The target is a peptidase from Amycolatopsis.

Target sequence: MFAVLPAVMLGLCVSSADGASSGKVTTGRPPDSGSAVNLVDYTDNDGAASTVVLTGGIGDFGAAVSVDANGAVSPDHDGGLELTLSQGSFRLDVVELDRHVAAVMSTFPPDRTTCSGTVSATAPTPIVAGSGTGAYRGIKGTFTLTVTIAEVDARANCGPGSAFLDQIIVTAGSGTVSRA

Starting binder sequence: SQYEEIYDEVRDLYLAAVNGEDVSDLRAQLEAILASVKDAIGKVDPESGIGIILQNVAGEIEEDLAQDLDLADFRKASNTYLINMKRVVRLANS

In silico complex, binder last:
């Protein structure tokens, strides 16, 4: 339920690079095979848009936003994380990741003196089939992502359900993806 | 419930801020939310878990309304209120 802020569309980097080996693209190229891709997403509750960067087999950047099963922005009933990147978009299925996050948050906060904690949850996070647009049309694969939440709650009546004050969320991991 | 209605109002504020609606309209929505939160505070034990959360939300809304907020500020503020109102709803249903 927490915490992915909306997409912000800022100026695009203009890059059209065809690889130096492009002369061999049409002759006997191997079948599509998975490429390793790293993902880092940063979100806090200061109102800034979520920032996502992909490195490795994909080099891109943009924003991530929670969406429902229909792809509409939804801060509540997430099941999807829409990555809106400079070269296109695709969606991650975060149902399992969200379930693991809810489990680690169910006894939050671990420090009852300061009413604070840093907790993490890890889960497989597949790409939603058919969700890719632009450069990501036909993208498929699965990430393994770890969500880390650092949060401070109010000391008054500290315990599960204590009043929220501030947080930072970092989601990071890697996956194997194939592209059209 | 009244808590669910307040949560829905905050979610509408968040979505309005995400969609880039006019800051003066967002401000008016937040003033209406504050009135709803204050009404709820008057109906609950102020030392209860729910009462404490609602008082924190009202205080944060008052602080935010004392400032000139931009769209990014409204997105952050509404997200903070959403987290707290979800906790209120969970406590009320437990």
């Amino acid at each position: 339920m927490f915490a992915v802020l909306p997409a912000v569309m800022l100026g695009l980097c203009v890059s059209s690079a065809d690889g130096a080996s492009s002369g061999k693209v049409t002759t006997g190229r191997p079948p599509d095979s998975g490429s390793a891709v790293n993902l880092v997403d940063y979100t806090d509750n200061d109102g800034a848009a979520s920032t996502v960067v992909l490195t490795g087999g994909i080099g891109d950047f943009g924003a991530a936003v929670s969406v429902d099963a229909n792809g509409a922005v939804s801060p509540d009933h997430d099941g999807g994380l829409e990555l809106t990147l400079s070269q296109g978009s695709f969606r991650l299925d975060v149902v399992e990741l969200d379930r693991h996050v809810a489990a680690v948050m169910s006894t939050f906060p671990p420090d009852r003196t300061t009413c604070s904690g840093t907790v993490s949850a890890t889960a497989p996070t597949p790409i939603v089939a058919g969700s890719g647009t632009g450069a990501y049309r036909g993208i498929k694969g699965t990430f393994t992502l770890t969500v880390t939440i650092a949060e401070v709650d109010a000391r008054a009546n500290c315990g599960p359900g204590s009043a929220f004050l501030d947080q930072i969320i970092v989601t990071a991991g890697s996956g194997t993806v194939s592209r059209a | 419930s009244q808590y669910e209605e307040i949560y829905d109002e905050v979610r509408d504020l968040y979505l309005a801020a995400v969609n880039g609606e006019d800051v003066s309209d967002l401000r008016a929505q937040l003033e209406a939310i504050l009135a709803s939160v204050k009404d709820a505070i008057g109906k609950v034990d102020p030392e209860s878990g729910i009462g404490i959360i609602l008082q924190n939300v009202a205080g944060e809304i008052e602080e935010d309304l004392a400032q000139d907020l931009d769209l990014a500020d409204f997105r952050k503020a509404s997200n903070t209120y959403l987290i707290n109102m979800k906790r209120v709803v969970r406590l009320a249903n437990s």

All structures here are computed, and every effect on binding is a prediction drawn from the modelled interface rather than a measurement.

## Step 1: Arg90Lys

Arg90, in the binder's helix 4, has no steady contact with the target. Mutation to lysine enhances predicted binding, and the variant becomes the running best. Lys90 also makes no steady contact, but the pose shifts and binder Lys76 gains a hydrogen bond to the backbone of target Asp44. Any benefit is probably indirect.

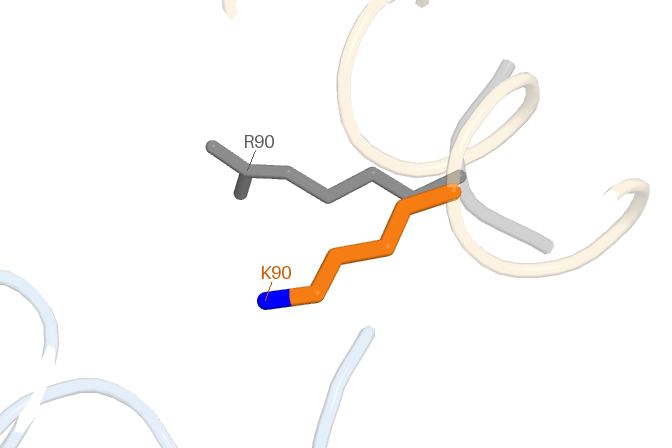
Arg90Lys, with no target residue close enough to draw; in the close-ups, old side chains are gray, new ones orange and target residues blue. Here and below, any dashes link polar atoms that lie close in one sampled model; a bond that most other predictions lack is treated as absent in the text.

## Step 2: Asn79Ala + Asn84Tyr

In helix 4, Asn79 hydrogen-bonds to target Asn45 and rests on Gly47, while Asn84 lies against target Ala163 and Phe164 and bonds to the latter's backbone. With these mutations, predicted affinity falls sharply. No reliable pose emerges. Losing either amide's hydrogen bond could be responsible, so both asparagines stay.

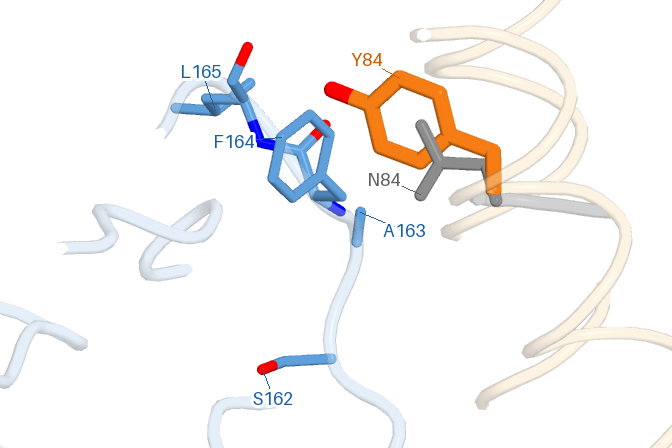
Asn84Tyr overlaid on the earlier pose, beside target Ser162, Ala163, Phe164 and Leu165.

## Step 3: Gly49Ala + Asn56Ala

In helix 3, Gly49 grazes target Asn157 and Asn56 packs against target Ala163. The variant's modelled interaction loses much strength against the running best. Its placement is too uncertain to read contacts from. Alanine may be too short to cover Ala163, but the two effects cannot be separated.

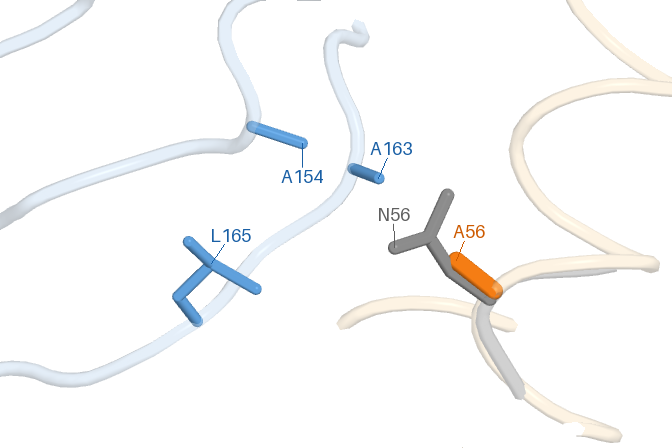
Asn56Ala overlaid on the earlier pose, near target Ala154, Ala163 and Leu165.

## Step 4: Ser48Glu + Lys76Arg

Binder loop residue Ser48 only brushes target Asn157. Lys76, in helix 4, pairs with the charge of target Asp44, bonds to its backbone and rests on Asn45. Introducing these mutations lowers predicted affinity. Glu48 adds no firm contact, and Arg76 merely skims target Asp44, Asn45 and Ala48. Although arginine keeps the charge, its broad tip may fit this loop less well than lysine's compact one.

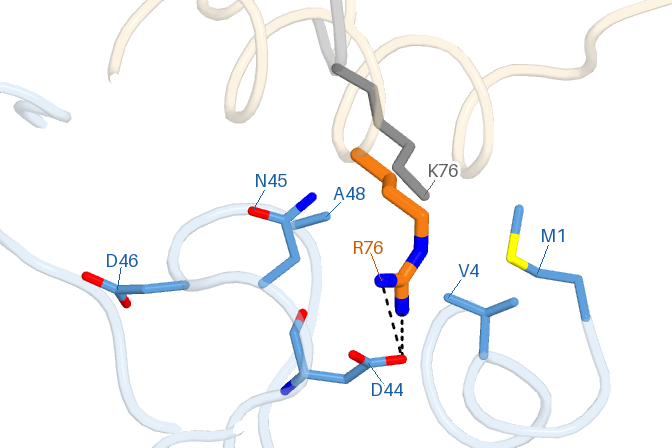
Lys76Arg, with target residues including Asp44, Asn45, Asp46 and Ala48.

## Step 5: Asn79Lys + Leu82Trp

Binder Asn79 engages target Asn45 and Gly47, and Leu82, a turn along helix 4, sits against target Pro75. For this binder, the pair is predicted to hinder binding severely. The complex has no dependable pose. Both replacements are larger, so crowding is plausible, as is a cost from losing the bond to Asn45.

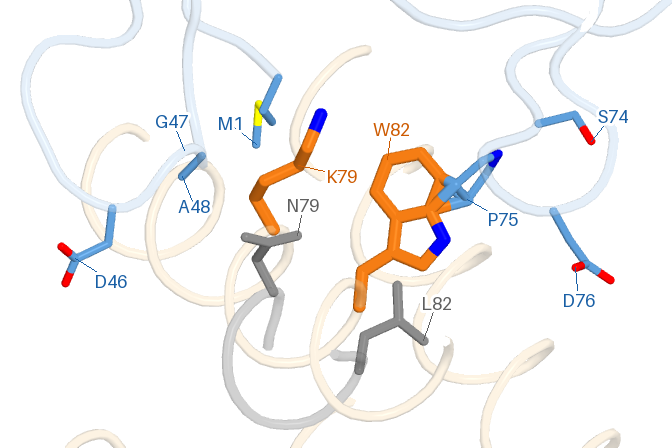
Asn79Lys + Leu82Trp, near target Asp46, Gly47, Ala48 and Pro75.

## Step 6: Val18Tyr + Arg87Lys

Val18, in helix 1, has no steady target contact. Arg87, in helix 4, forms salt bridges with target Glu151 and Asp153, packs against Gly161 and Phe164, and bonds to the Ser162 backbone. The double mutant shows enhanced binding in the prediction and becomes the running best.

Tyr18 reaches target Val65 and Val73, while Lys87 retains only the links to Asp153 and Ser162. An aromatic ring covering these greasy side chains is the likelier source of the gain, though neither mutation is tested alone.

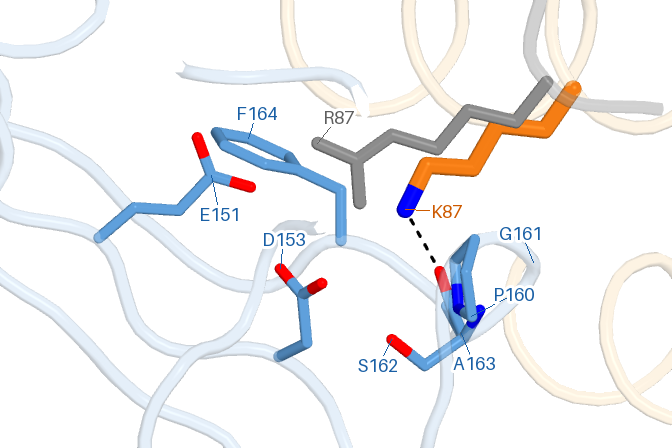
Arg87Lys, with target Glu151, Asp153 and the Pro160 to Phe164 loop.

## Step 7: Tyr18Ile + Asn79Asp

Binder Tyr18 covers target Val65 and Val73, and Asn79 still bonds to target Asn45. With these replacements, affinity is expected to decrease greatly. Ile18, like the original valine, finds no steady partner. Asp79 touches Asn45 without the hydrogen bond, and its charge may be unwelcome near target Asp44 and Asp46. Binder Tyr14 also loses its backbone bonds to target Asp46 and Ala48.

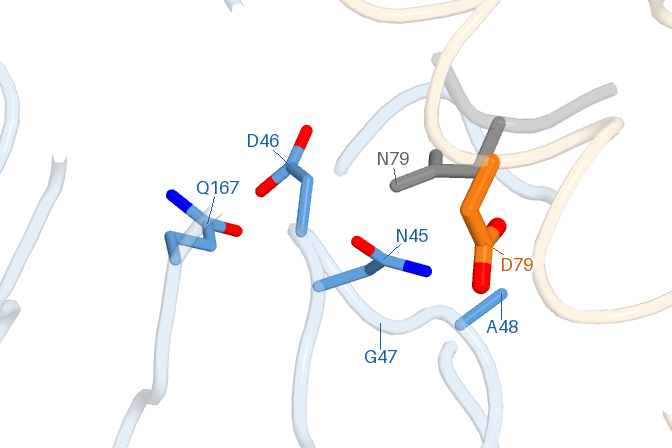
Asn79Asp, with target Asn45 through Ala48 and Gln167.

## Step 8: Tyr7Lys + Gly49Lys

Tyr7, in helix 1, hydrogen-bonds to target Asp76, while binder Gly49 hardly reaches target Asn157. The variant's computed interaction loses strength against the running best. Lys7 finds no steady partner, but Lys49 lies against target Asn157 and Gly161 and bonds to the Pro160 backbone. The pose shifts and binder Tyr14 loses its backbone bonds, so the losses along helix 1 may outweigh the new contacts.

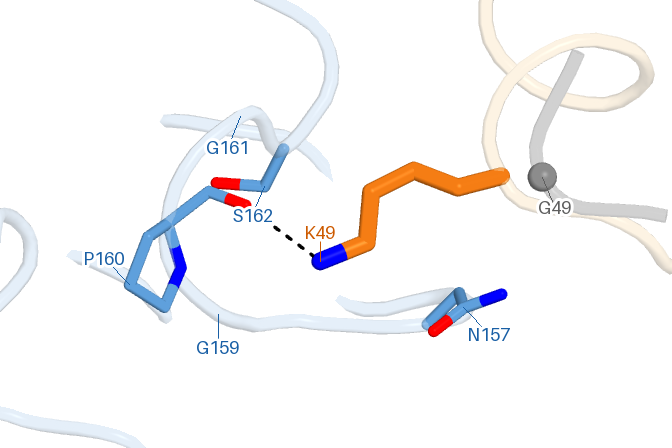
Gly49Lys, with target Asn157 and Gly159 through Ser162.

## Step 9: Asn84Phe

Binder Asn84 touches target Ala163 and Phe164 and bonds to the Phe164 backbone. Introducing phenylalanine greatly lowers predicted affinity, leaving no trustworthy pose. The ring is bulkier and cannot replace the amide's hydrogen bond. This single mutation suggests that Asn84Tyr could have been enough to explain step 2.

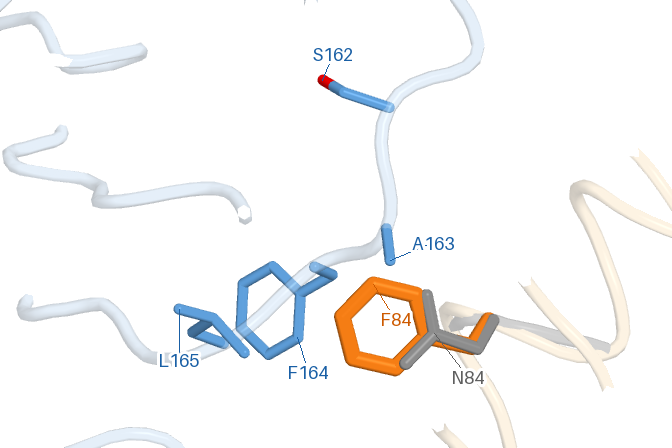
Asn84Phe overlaid on the earlier pose, beside target Ser162 through Leu165.

## Step 10: Gly49Gln + Glu60Gln

In helix 3, Gly49 and Glu60 make only glancing contact with target Asn157 and Leu165, respectively. The pair is predicted to help binding, and the variant becomes the running best.

Gln49 packs against target Asn157 and hydrogen-bonds to its side chain, its backbone and the Gly161 backbone. An amide both donates and accepts hydrogen bonds, which suits such a loop. Gln60 has no steady contact, though removing a negative charge may also help against this acidic target.

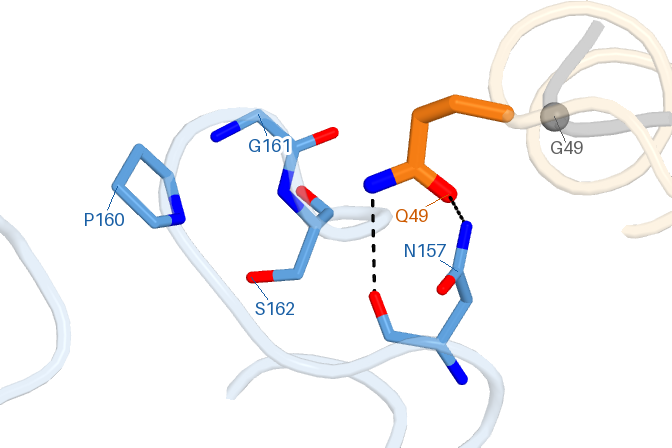
Gly49Gln, with target Asn157, Pro160, Gly161 and Ser162.

## Step 11: Tyr14Phe + Lys76Ala

Tyr14, in helix 1, lies against target Asp46, Gly47, Ala48 and Pro75, bonding to the backbones of Asp46 and Ala48. Binder Lys76 runs along target Asp44 to Asp46, with a salt bridge to Asp44. The double mutant shows diminished binding in the model. Phe14 still touches Ala48 and Pro75 but has no hydroxyl for bonding, and Ala76 cannot form the salt bridge. Either loss could loosen the hold on this loop.

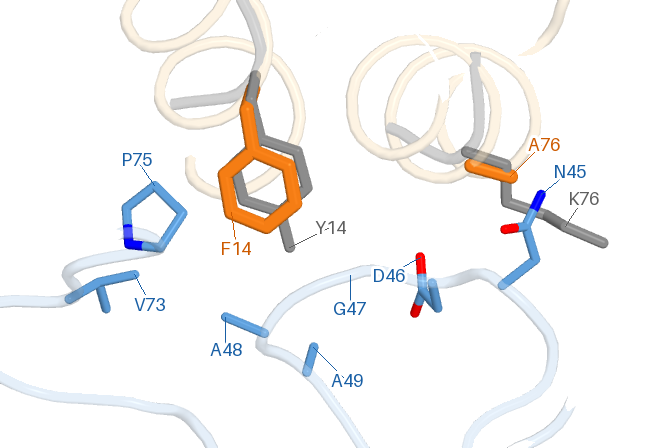
Tyr14Phe + Lys76Ala, with target Asn45 through Ala49, Val73 and Pro75.

## Step 12: Asn56Leu + Arg75Lys

Binder Asn56 rests on target Ala163, and Arg75, in helix 4, forms a salt bridge with target Asp46. With these mutations, affinity is expected to decrease. Leu56 extends its packing to target Leu165, but the shorter Lys75 loses Asp46 and only skims Ala48. Binder Tyr14 loses its backbone bonds too. The cost may lie at that loop, although Leu56 cannot be cleared.

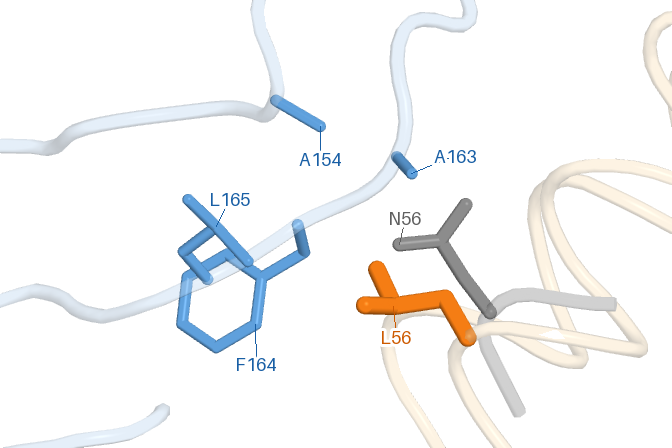
Asn56Leu, with target Ala154, Ala163, Phe164 and Leu165.

## Step 13: Arg75Lys + Ile83Arg

Binder Arg75 pairs with target Asp46, and Ile83, also in helix 4, packs against target Phe164. The variant's predicted interaction is far weaker than that of the running best. Arg83 keeps touching Phe164 and gains a salt bridge to target Glu151 and a hydrogen bond to Gln167. However, the Asp46 pairing and binder Tyr14's backbone bonds disappear again. The new polar contacts may not repay those losses and the cost of burying a charge beside a hydrophobic ring.

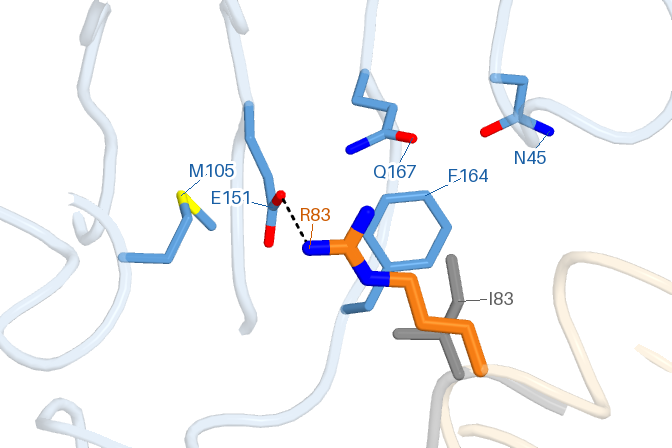
Ile83Arg, with target residues including Glu151, Phe164 and Gln167.

## Step 14: Tyr14Leu + Ile83Thr

Binder Tyr14 spans the target's Asp46 to Ala48 loop and Pro75, while Ile83 covers target Phe164. These mutations are predicted to hinder binding severely. Leu14 keeps only Pro75, and Thr83 meets Phe164 with less nonpolar surface. The pose shifts and binder Arg75 loses its salt bridge. Shrinking both side chains probably leaves the interface poorly filled.

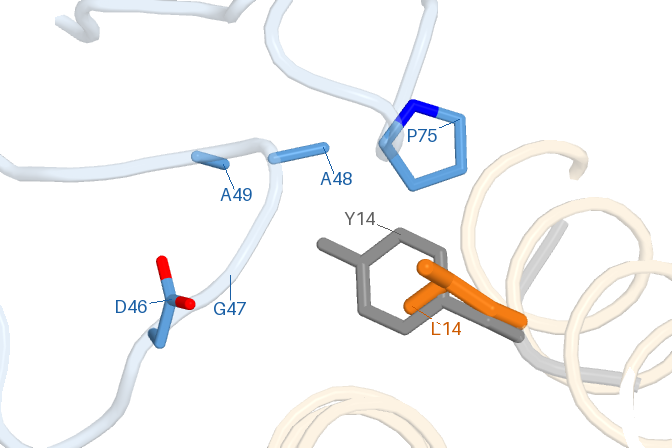
Tyr14Leu, with target Asp46 through Ala49 and Pro75.

## Step 15: Asn56Val

Binder Asn56 packs against target Ala163. Mutation to valine leaves predicted binding about the same, and the running best keeps asparagine. Val56 makes the same contact, so an amide seems unnecessary here. Binder Tyr14 and Arg75 lose their bonds to target Asp46, while Arg11 and Asn79 gain bonds to target Ser74 and Asn45. These changes may offset each other, a caution against reading much into any one lost contact.

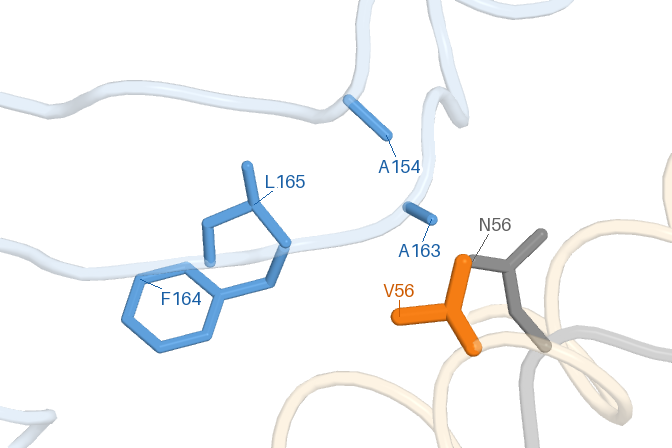
Asn56Val, with target Ala154, Ala163, Phe164 and Leu165.

## Step 16: Ile52Gln

Ile52, in helix 3, rests on target Asn157. With glutamine here, affinity is expected to decrease. Gln52 still touches Asn157, but binder Gln49 loses its packing and side-chain bond there, and Tyr14 loses its bond to target Asp46. Isoleucine may support Gln49 in a way that a flexible polar neighbor cannot.

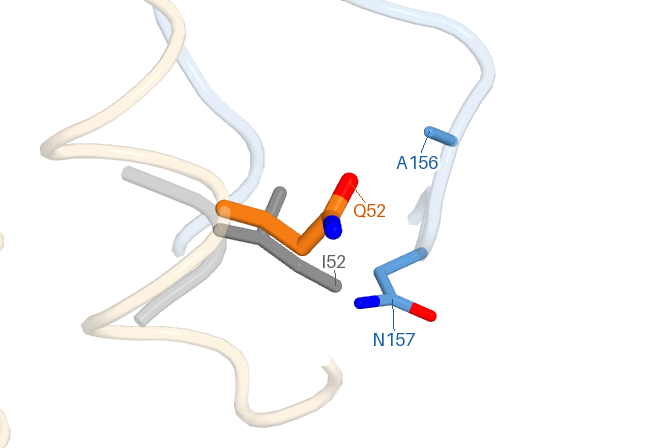
Ile52Gln, with target Ala156 and Asn157.

## What the predictions favor

The best design is that of step 10, carrying Val18Tyr + Gly49Gln + Glu60Gln + Arg87Lys + Arg90Lys. Its predicted binding is far better than the starting binder's, and its interface is modelled with confidence.

Final binder sequence: SQYEEIYDEVRDLYLAAYNGEDVSDLRAQLEAILASVKDAIGKVDPESQIGIILQNVAGQIEEDLAQDLDLADFRKASNTYLINMKKVVKLANS

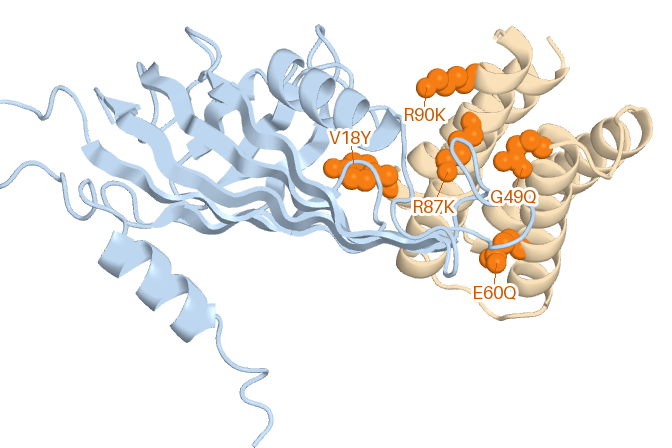
The final complex, with the target pale blue, the binder pale orange and the changed side chains as orange spheres.

On binder helix 1, the predictions favor tyrosines: at 7 to bond to target Asp76, at 14 to hold the Asp46 to Ala48 backbone, and at 18 to cover Val65 and Val73. On helix 3, they favor Gln49 supported by nonpolar Ile52 at target Asn157, while position 56 accepts asparagine or valine.

On helix 4, they favor Arg75, Lys76 and Lys87 opposite target Asp46, Asp44 and Asp153, with hydrophobic Leu82 and Ile83 against target Pro75 and Phe164. Small amides at binder positions 79 and 84 supply hydrogen bonds to target Asn45 and the Phe164 backbone.

The clearest changes to avoid are an aromatic ring at binder position 84 and glutamine at 52. Replacing Tyr14, Asn79 or Ile83, or exchanging lysine and arginine at 75 or 76, is also disfavored, though that evidence comes only from paired mutations.